# Design review of a minibinder against a Ruminococcus exonuclease

The target was an exonuclease from Ruminococcus.

Target sequence: MKDEFVVIDITTNGLDEDAEIVSFAALRFENGVPTERFFEYVNSGAVLSDSVSEILGITDDTLQRYGTTMEDAYWQFIEFCYDSNLVTMHHDFDNKFIERIRKDYDLPALENRFTNLDTLFHLTFNRGYSTLFAEKQFGITTDETGSWRHLDVAGKAYIALSSKK

Starting binder sequence: LYEEAEKLLNQFLSALAEAANSGDFKEKAEKVLEEFIEEILELMEELEEEDDDEEDEEEKEELREAIFYVYKLFDKALDRYAERRREKERQ

Predicted starting complex, target first:
């Protein structure tokens, strides 16, 4: 049987009640290696503070020019993730914002099975997941670039835990 | 104690944005992240000592959420830094 999973990540313009998802990202792993990549910006009218814009390296104009509607971005994301086991870094954060857009935009649930790395790391190392810790703990290197670099680290960390480290 | 988490988050965001523009990004960014996490964990520890009610659990959730968002933003900044270094080293 093929070993397949998808690492997912969402990014928001903040964490308050008005914050929205501004991008969806995913990286598919098959037999221990990345195979497919997904990324979509969202053009929903979300505003980026100067600090968030500087950290993310994008502007309101980036979202306006390259983003799709929330509905289109989410449907593409669901389709990419369809029937896969999903690996998340911090599930509760992602789920909060996905639930928010489901309510606000009347969209379907993401009904996949989830593995939360934060939980696994607490159980194994008595601390939560972070990309920096995972890289050091497992000696992870990555050839992935851009928005998929930290997802590659997360996927490899998940594989390492599954291999009895 | 959402107000305290929001204040720390805003301080972190400003410091990380400054670090993103510096030549010593990795060192500065790691220090900024470490300081933020230490302060948040101290707040969480204070809440745990108060053998508590549901309001304390909501405040703990807000602190965890701030930590998660900070890690998320730090990952993005590190991804961009790694990309710029990779391009520079190939030149």
């Amino acid at each position: 049987m093929k070993d397949e999973f998808v690492v997912i990540d969402i990014t928001t313009n903040g964490l308050d009640e008005d914050a929205e998802i501004v991008s969806f990202a995913a990286l598919r792993f098959e037999n221990g290696v990345p195979t497919e990549r997904f990324f979509e910006y969202v053009n929903s009218g979300a505003v980026l503070s100067d600090s968030v814009s500087e950290i993310l390296g994008i502007t309101d104009d980036t979202l306006q020019r390259y983003g799709t509607t929330m509905e289109d971005a989410y449907w593409q994301f669901i389709e990419f993730c369809y029937d896969s086991n999903l690996v998340t870094m911090h599930h509760d954060f992602d789920n909060k914002f996905i639930e928010r857009i489901r309510k606000d935009y009347d969209l379907p649930a993401l009904e996949n099975r989830f593995t939360n790395l934060d939980t696994l790391f607490h159980l194994t190392f008595n601390r939560g997941y972070s990309t920096l810790f995972a890289e050091k703990q497992f000696g992870i290197t990555t050839d992935e670039t851009g928005s998929w670099r930290h997802l590659d680290v997360a996927g490899k960390a998940y594989i390492a835990l599954s291999s009895k480290k | 104690l959402y107000e305290e988490a929001e204040k720390l988050l805003n301080q972190f965001l400003s410091a990380l944005a400054e670090a993103a523009n510096s030549g010593d990004f990795k060192e500065k960014a790691e220090k900024v992240l470490e300081e933020f996490i230490e302060e948040i964990l101290e707040l969480m520890e204070e809440l745990e000592e108060e053998d508590d009610d549901e309001e304390d659990e909501e405040e703990k959730e807000e602190l965890r959420e701030a930590i998660f968002y900070v890690y998320k933003l730090f990952d993005k900044a590190l991804d961009r830094y790694a990309e710029r270094r990779r391009e520079k080293e190939r030149q």

All structures and binding effects described here were computed rather than measured, and they may be mistaken.

## Design 1: L9M, L16V and D79E

On the binder's first helix, Leu9 lay against target Leu15, and Leu16 against target Ile55. On its third helix, Asp79 touched target Gly146, formed a salt bridge with Arg149 and hydrogen-bonded to His150.

With these swaps, the predicted association deteriorated sharply, and the starting design stayed in place. No reliable bound structure emerged, so the loss could not be traced to any one swap.

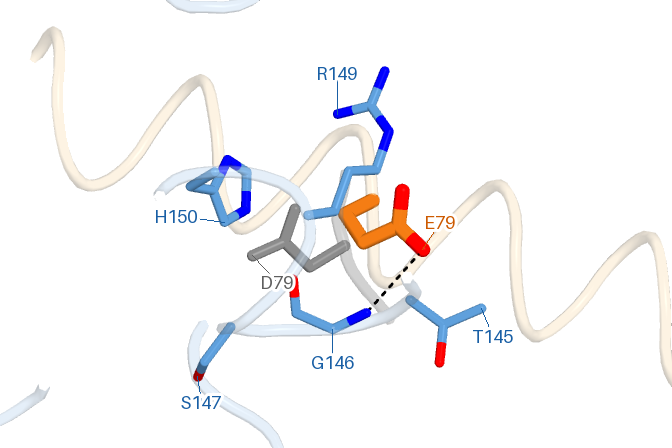
D79E near target Gly146, Arg149 and His150, with the old side chain in gray, the new one in orange and target residues in blue. Only one of the repeated predictions is pictured each time, with dashes for its possible hydrogen bonds; the description keeps to bonds found in a majority of the models.

## Design 2: F68G

Binder Phe68, on the third helix, rested against target His90 and Phe93. Under F68G, the modelled interface became weaker, and the swap was dropped.

Glycine hardly reached either ring, and binder Ala17 and Asn21 lost contact with target Glu54. Removing the side chain probably left this aromatic patch poorly covered, and glycine may also have loosened the helix.

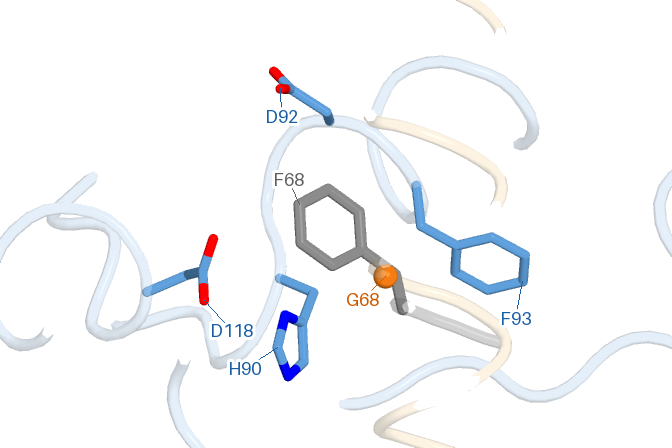
F68G beside target His90, Asp92 and Phe93.

## Design 3: L16V, F68V and Y69W

Binder Leu16 touched target Ile55, and binder Phe68 touched target His90 and Phe93. The binder's neighboring Tyr69 hydrogen-bonded to the backbone of target Thr12 and Gly14 while leaning on Leu15 and Phe93.

According to the prediction, this variant bound about as well as the starting design, and it was not adopted. Both valines kept their predecessors' partners. Binder Trp69 hydrogen-bonded to target Thr12 and reached Asn13 and Val52, though binder Leu9 left target Leu15. These sites seemed to accept other hydrophobic shapes, unless gains and losses simply cancelled.

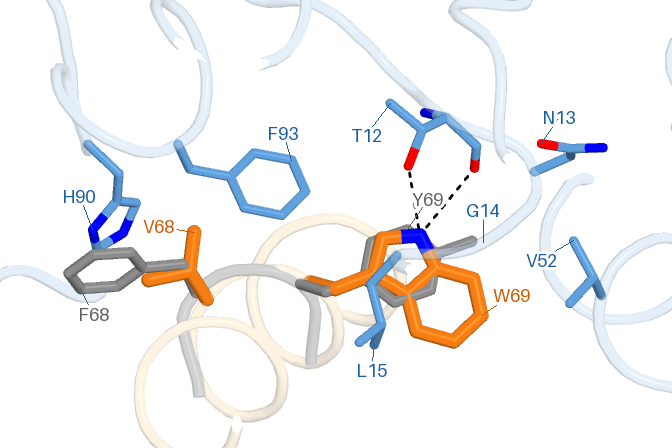
Y69W and F68V among target Thr12, Gly14, Leu15, His90 and Phe93.

## Design 4: R80Y

Binder Arg80, on the third helix, hydrogen-bonded to the backbone of target Glu54 and lay along Leu56 and Gly57. The R80Y variant's predicted grip was far looser than before, so arginine stayed.

The variant could not be placed on the target with confidence. A rigid tyrosine ring probably could not reproduce arginine's long, flexible reach to the target backbone.

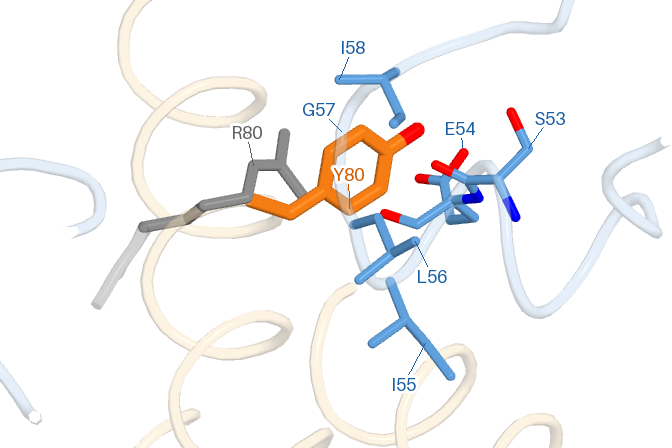
R80Y laid onto the earlier design's pose, near target Glu54, Leu56 and Gly57.

## Design 5: Y71S, D75S and D79W

All three swaps fell on the third helix. Binder Tyr71 touched target His90 and Ser130, binder Asp75 hydrogen-bonded to target Thr131 and touched His150, and binder Asp79 paired with target Arg149 and His150.

With this combination, the computed association fell steeply, and none of the swaps was kept. The binding arrangement was uncertain. Losing acidic groups near target Arg149 was a plausible cause, as were the missing tyrosine ring and the added tryptophan bulk.

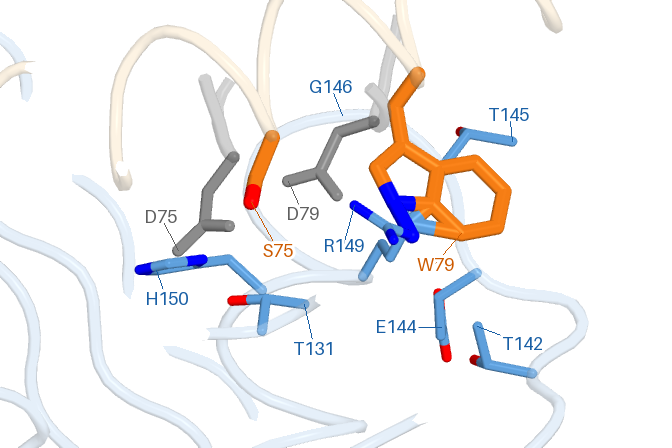
D79W and D75S with target Thr131, Thr145, Arg149 and His150.

## Design 6: L73M

Binder Leu73, on the third helix, sat against target Ile55 and Leu56. Under L73M, the predicted interface became stronger, and this became the best design so far.

Methionine kept those partners and also reached target Val52. Its longer, unbranched side chain probably fitted this hydrophobic patch more fully.

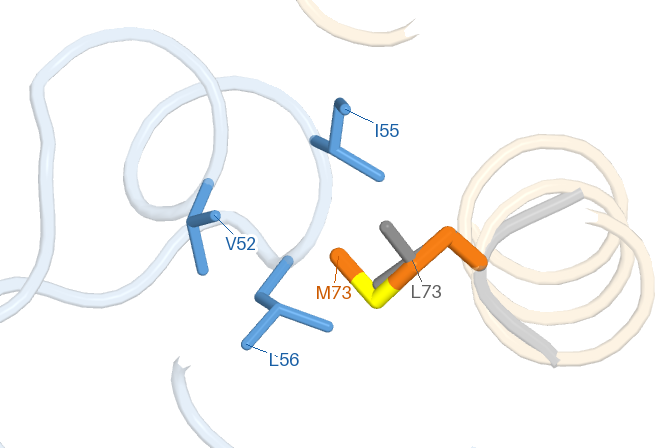
L73M against target Val52, Ile55 and Leu56.

## Design 7: A17S, F68K and M73L

Binder Ala17, on the first helix, touched target Ser51 and Glu54. Binder Phe68 covered target His90 and Phe93, while binder Met73 spanned target Val52, Ile55 and Leu56.

The variant was predicted to bind far worse than the best design so far and was set aside. It yielded no dependable complex. Restoring leucine presumably surrendered the previous gain, and a charged lysine may have suited the aromatic patch poorly, but the effects could not be separated.

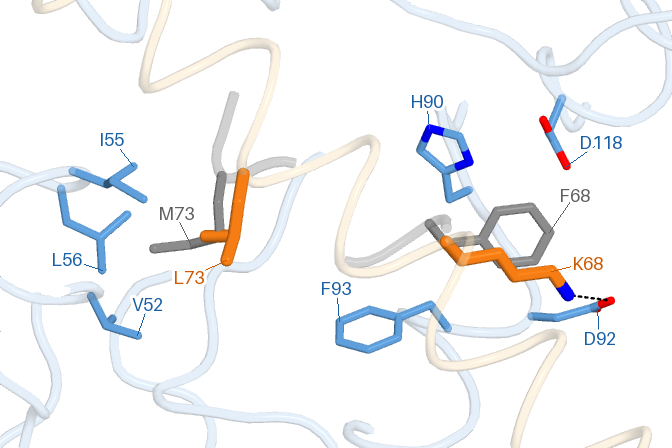
F68K and M73L with target Val52, Ile55, Leu56, His90 and Phe93.

## Design 8: N21R

Binder Asn21, on the first helix, hydrogen-bonded to target Glu54. The N21R variant's modelled grip was scarcely tighter or looser than before, and design 6 remained the best so far.

Arginine touched target Glu54 without forming a hydrogen bond or salt bridge. A nearby opposite charge apparently added little on its own.

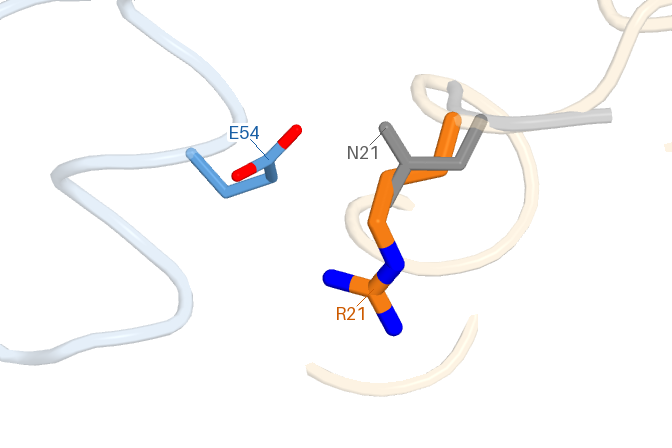
N21R beside target Glu54.

## Design 9: E30D, Y69H and D79N

Binder Glu30, on the second helix, touched target Leu132. Binder Tyr69 bonded to the target backbone at Thr12 and Gly14, and binder Asp79 held its salt bridge with target Arg149.

With these swaps, the predicted association worsened greatly, and they were discarded. No trustworthy pose was available to show why. Asparagine removed the charge needed for the salt bridge, and histidine may have been too short to replace tyrosine.

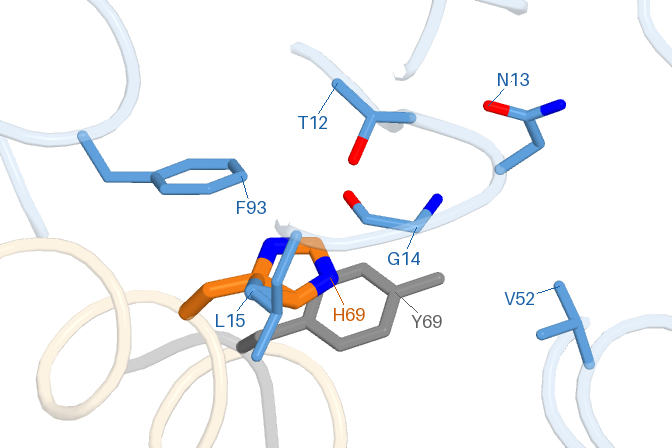
Y69H near target Thr12, Gly14, Leu15 and Phe93.

## Design 10: L9E, E65P and D75S

Binder Leu9 contacted target Leu15. On the binder's third helix, Glu65 formed a salt bridge with target Lys96, and Asp75 hydrogen-bonded to target Thr131.

Under these swaps, the computed interface became much weaker, so design 6 stood. The binder found no convincing position on the target. Proline may have distorted the helix, while the other swaps put charge at a hydrophobic contact and shortened a polar side chain.

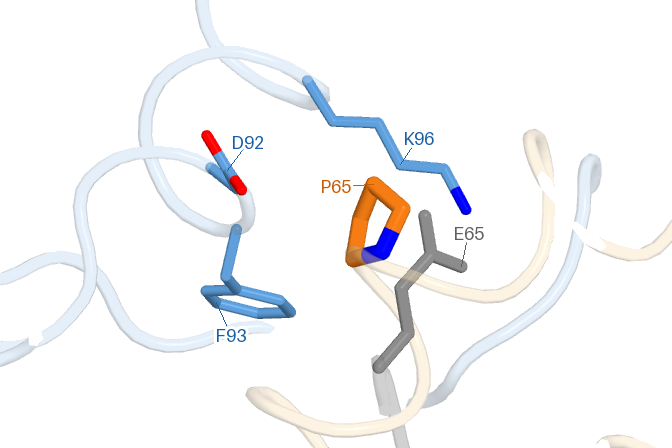
E65P near target Asp92, Phe93 and Lys96.

## Design 11: A20L, E65A and K76N

Binder Ala20, on the first helix, had no consistent target partner, and binder Glu65 paired with target Lys96. Binder Lys76, on the third helix, formed a salt bridge with target Asp9, hydrogen-bonded to Thr11 and touched Leu56 and His150.

According to the prediction, this variant bound better than the best design so far, and all three swaps were carried forward. Binder Leu20 now lay on target Glu54 and Ile55, binder Ala65 only grazed the target, and binder Asn76 hydrogen-bonded to target His150 while still touching Leu56. Elsewhere, binder Phe68 reached target Met89, and binder Asp75 bonded to the backbone of target Leu132. The added packing and rearranged hydrogen bonds may have outweighed the lost salt bridges, though no single swap could be credited.

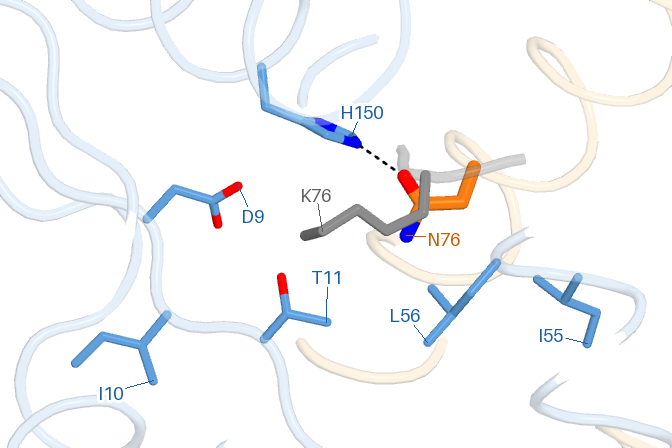
K76N among target Asp9, Thr11, Leu56 and His150.

## Design 12: D24A

Binder Asp24 sat in a loop and made no lasting contact with the target. The D24A variant's predicted grip was essentially unchanged, and the swap was not kept.

Alanine also stayed clear of the target, which probably explained the result, although binder Asp75 stopped resting against target His150.

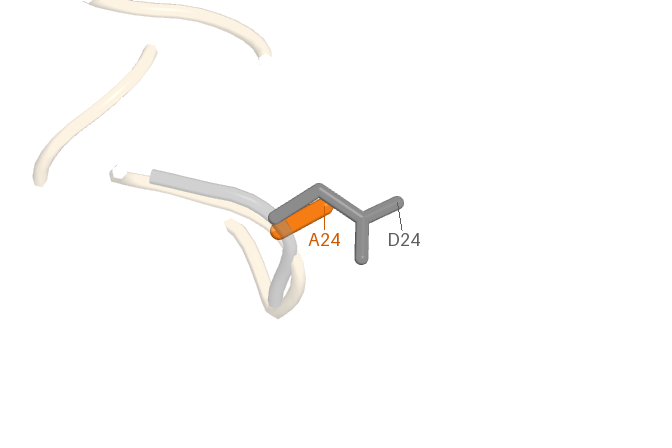
D24A, with no target residue near enough to be drawn.

## Design 13: L16H

Binder Leu16 lay against target Ile55, a helical turn from the binder's Leu20. With L16H, the modelled association deteriorated severely, and leucine was retained.

No reliable pose remained. Because valine had been tolerated here in design 3, the likely problem was placing a polar ring where an aliphatic side chain had fitted.

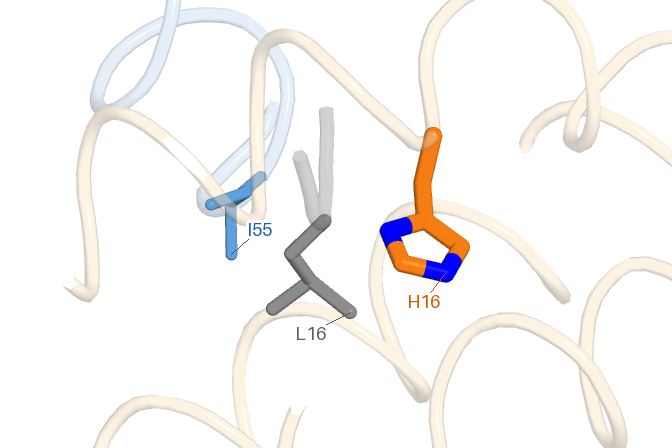
L16H laid onto the earlier design's pose, beside target Ile55.

## Design 14: L16Y, A17L and L20T

On the binder's first helix, Leu16, Ala17 and Leu20 together covered target Ser51, Glu54 and Ile55. Under these swaps, the predicted interface became far weaker, and design 11 remained the best so far.

Binder Tyr16 still touched target Ile55, but binder Leu17 only brushed target Asp50 and Ser51, and binder Thr20 had no stable partner. Binder Asn76 also left target Leu56. Added bulk at positions 16 and 17, along with a shorter reach at 20, may have spoiled the fit between binder and target helices.

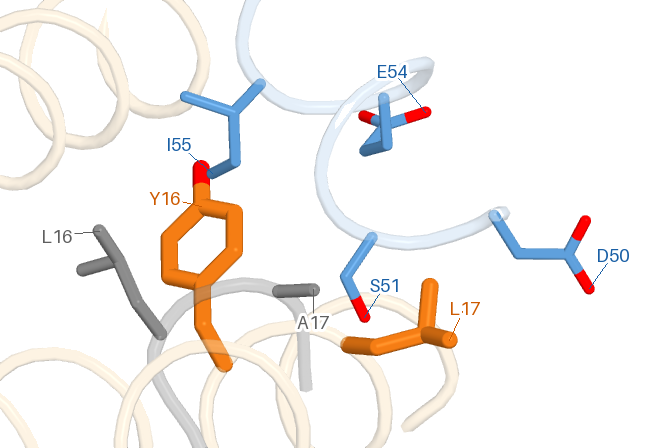
A17L and L16Y facing target Asp50, Ser51, Glu54 and Ile55.

## Design 15: A17V, F68I and D75T

Binder Ala17 touched target Ser51 and Glu54, and binder Phe68 covered target Met89, His90 and Phe93. Binder Asp75 hydrogen-bonded to the backbone of target Thr131 and Leu132 and, through its own backbone, to Arg149.

The variant was predicted to bind much like the best design so far and was not taken forward. Binder Val17 added target Ile55, binder Ile68 lost target Met89, and binder Thr75 rested on target Arg149 and His150 without the earlier hydrogen bonds. New packing, including binder Phe74 on target Leu132, may have offset the losses.

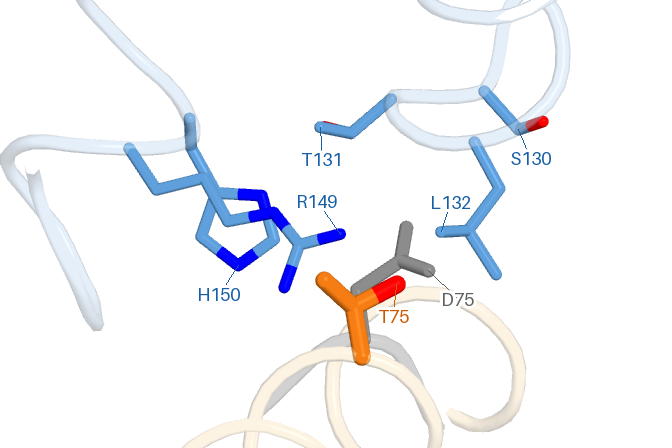
D75T among target Thr131, Leu132, Arg149 and His150.

## Design 16: A17T, R64S and Y69L

Binder Ala17 met target Ser51 and Glu54, while binder Arg64, on the third helix, only skimmed target His90. Binder Tyr69 bonded to the backbone of target Thr12 and Gly14 and touched Phe93.

This variant's computed grip was looser than before, and the swaps were dropped. New hydrogen bonds linked binder Thr17 to target Ser51 and binder Ser64 to target His90, but binder Leu69 kept only target Phe93. Losing the tyrosine's bonds to the target backbone may have cost more than the new ones supplied.

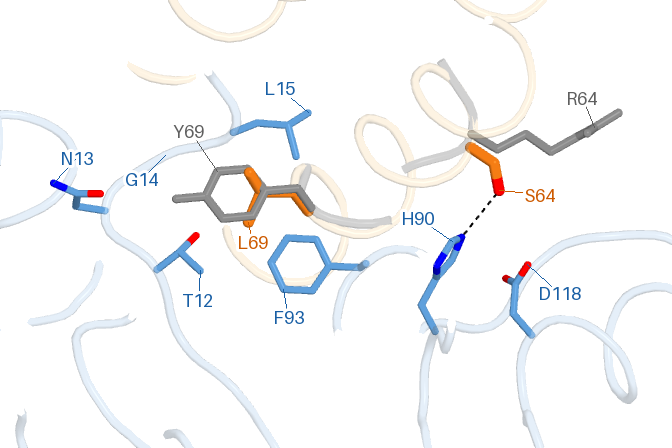
Y69L and R64S near target Thr12, Gly14, His90 and Phe93.

## Design 17: K26E, F74Y and D79E

Binder Lys26, on the second helix, had no regular target contact, and binder Phe74, on the third, just grazed target Leu132. Binder Asp79 touched target Thr145, bonded to the Gly146 backbone and formed a salt bridge with Arg149.

With these swaps, the predicted association improved, and all three were kept. Binder Glu26 stayed off the interface, while binder Tyr74 settled against target Leu132. Binder Glu79 kept target Thr145 and Gly146 but left Arg149, which formed a salt bridge with binder Asp75 instead. Fuller packing and this exchange of partners may have helped, though no swap was tested alone. D79E had also appeared in design 1, so that loss probably depended on the accompanying swaps or the earlier sequence.

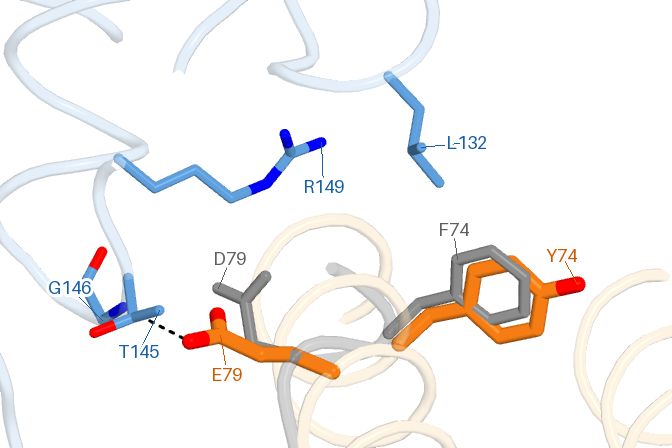
D79E and F74Y with target Leu132, Thr145, Gly146 and Arg149.

## The resulting binder and what the target favored

Design 17 was the best overall and was predicted to bind far better than the start, with a confidently modelled interface. It carried A20L, K26E, E65A, L73M, F74Y, K76N and D79E.

Final sequence: LYEEAEKLLNQFLSALAEALNSGDFEEKAEKVLEEFIEEILELMEELEEEDDDEEDEEEKEELRAAIFYVYKMYDNALERYAERRREKERQ

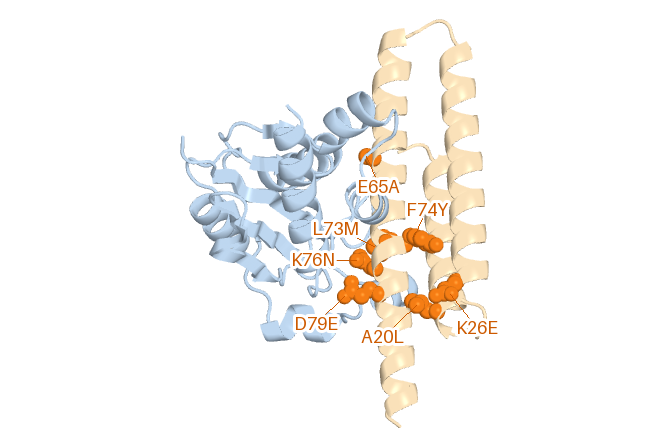
The whole final complex, with the target in pale blue, the binder in pale orange and side chains that differ from the start as orange spheres.

The predictions favored hydrophobic cover over target Val52, Ile55 and Leu56. Binder Met73 gave the only gain isolated to one swap. Beside it, the first helix did best with aliphatic Leu16, a small residue at 17 and Leu20. Binder position 68 suited a hydrophobic side chain against target His90 and Phe93, with valine and isoleucine tolerated in combinations. Position 69 suited a large aromatic residue able to hydrogen-bond to the target backbone at Thr12.

Further along the third helix, the favored contacts were mostly polar. Binder Lys72, which was never varied, paired with target Asp9, and binder Arg80 reached the backbone of target Glu54. Acidic residues at binder positions 75 and 79, together with Asn76, engaged the target around Gly146, Arg149 and His150, while binder Tyr74 covered target Leu132.

The clearest things to avoid in the binder were glycine at 68, histidine at 16 and tyrosine at 80, each of which weakened predicted binding by itself. Less certainly, because they came with other swaps, the predictions also disfavored charge at 9 or 68, proline at 65, smaller side chains at 69 and loss of the acid at 79.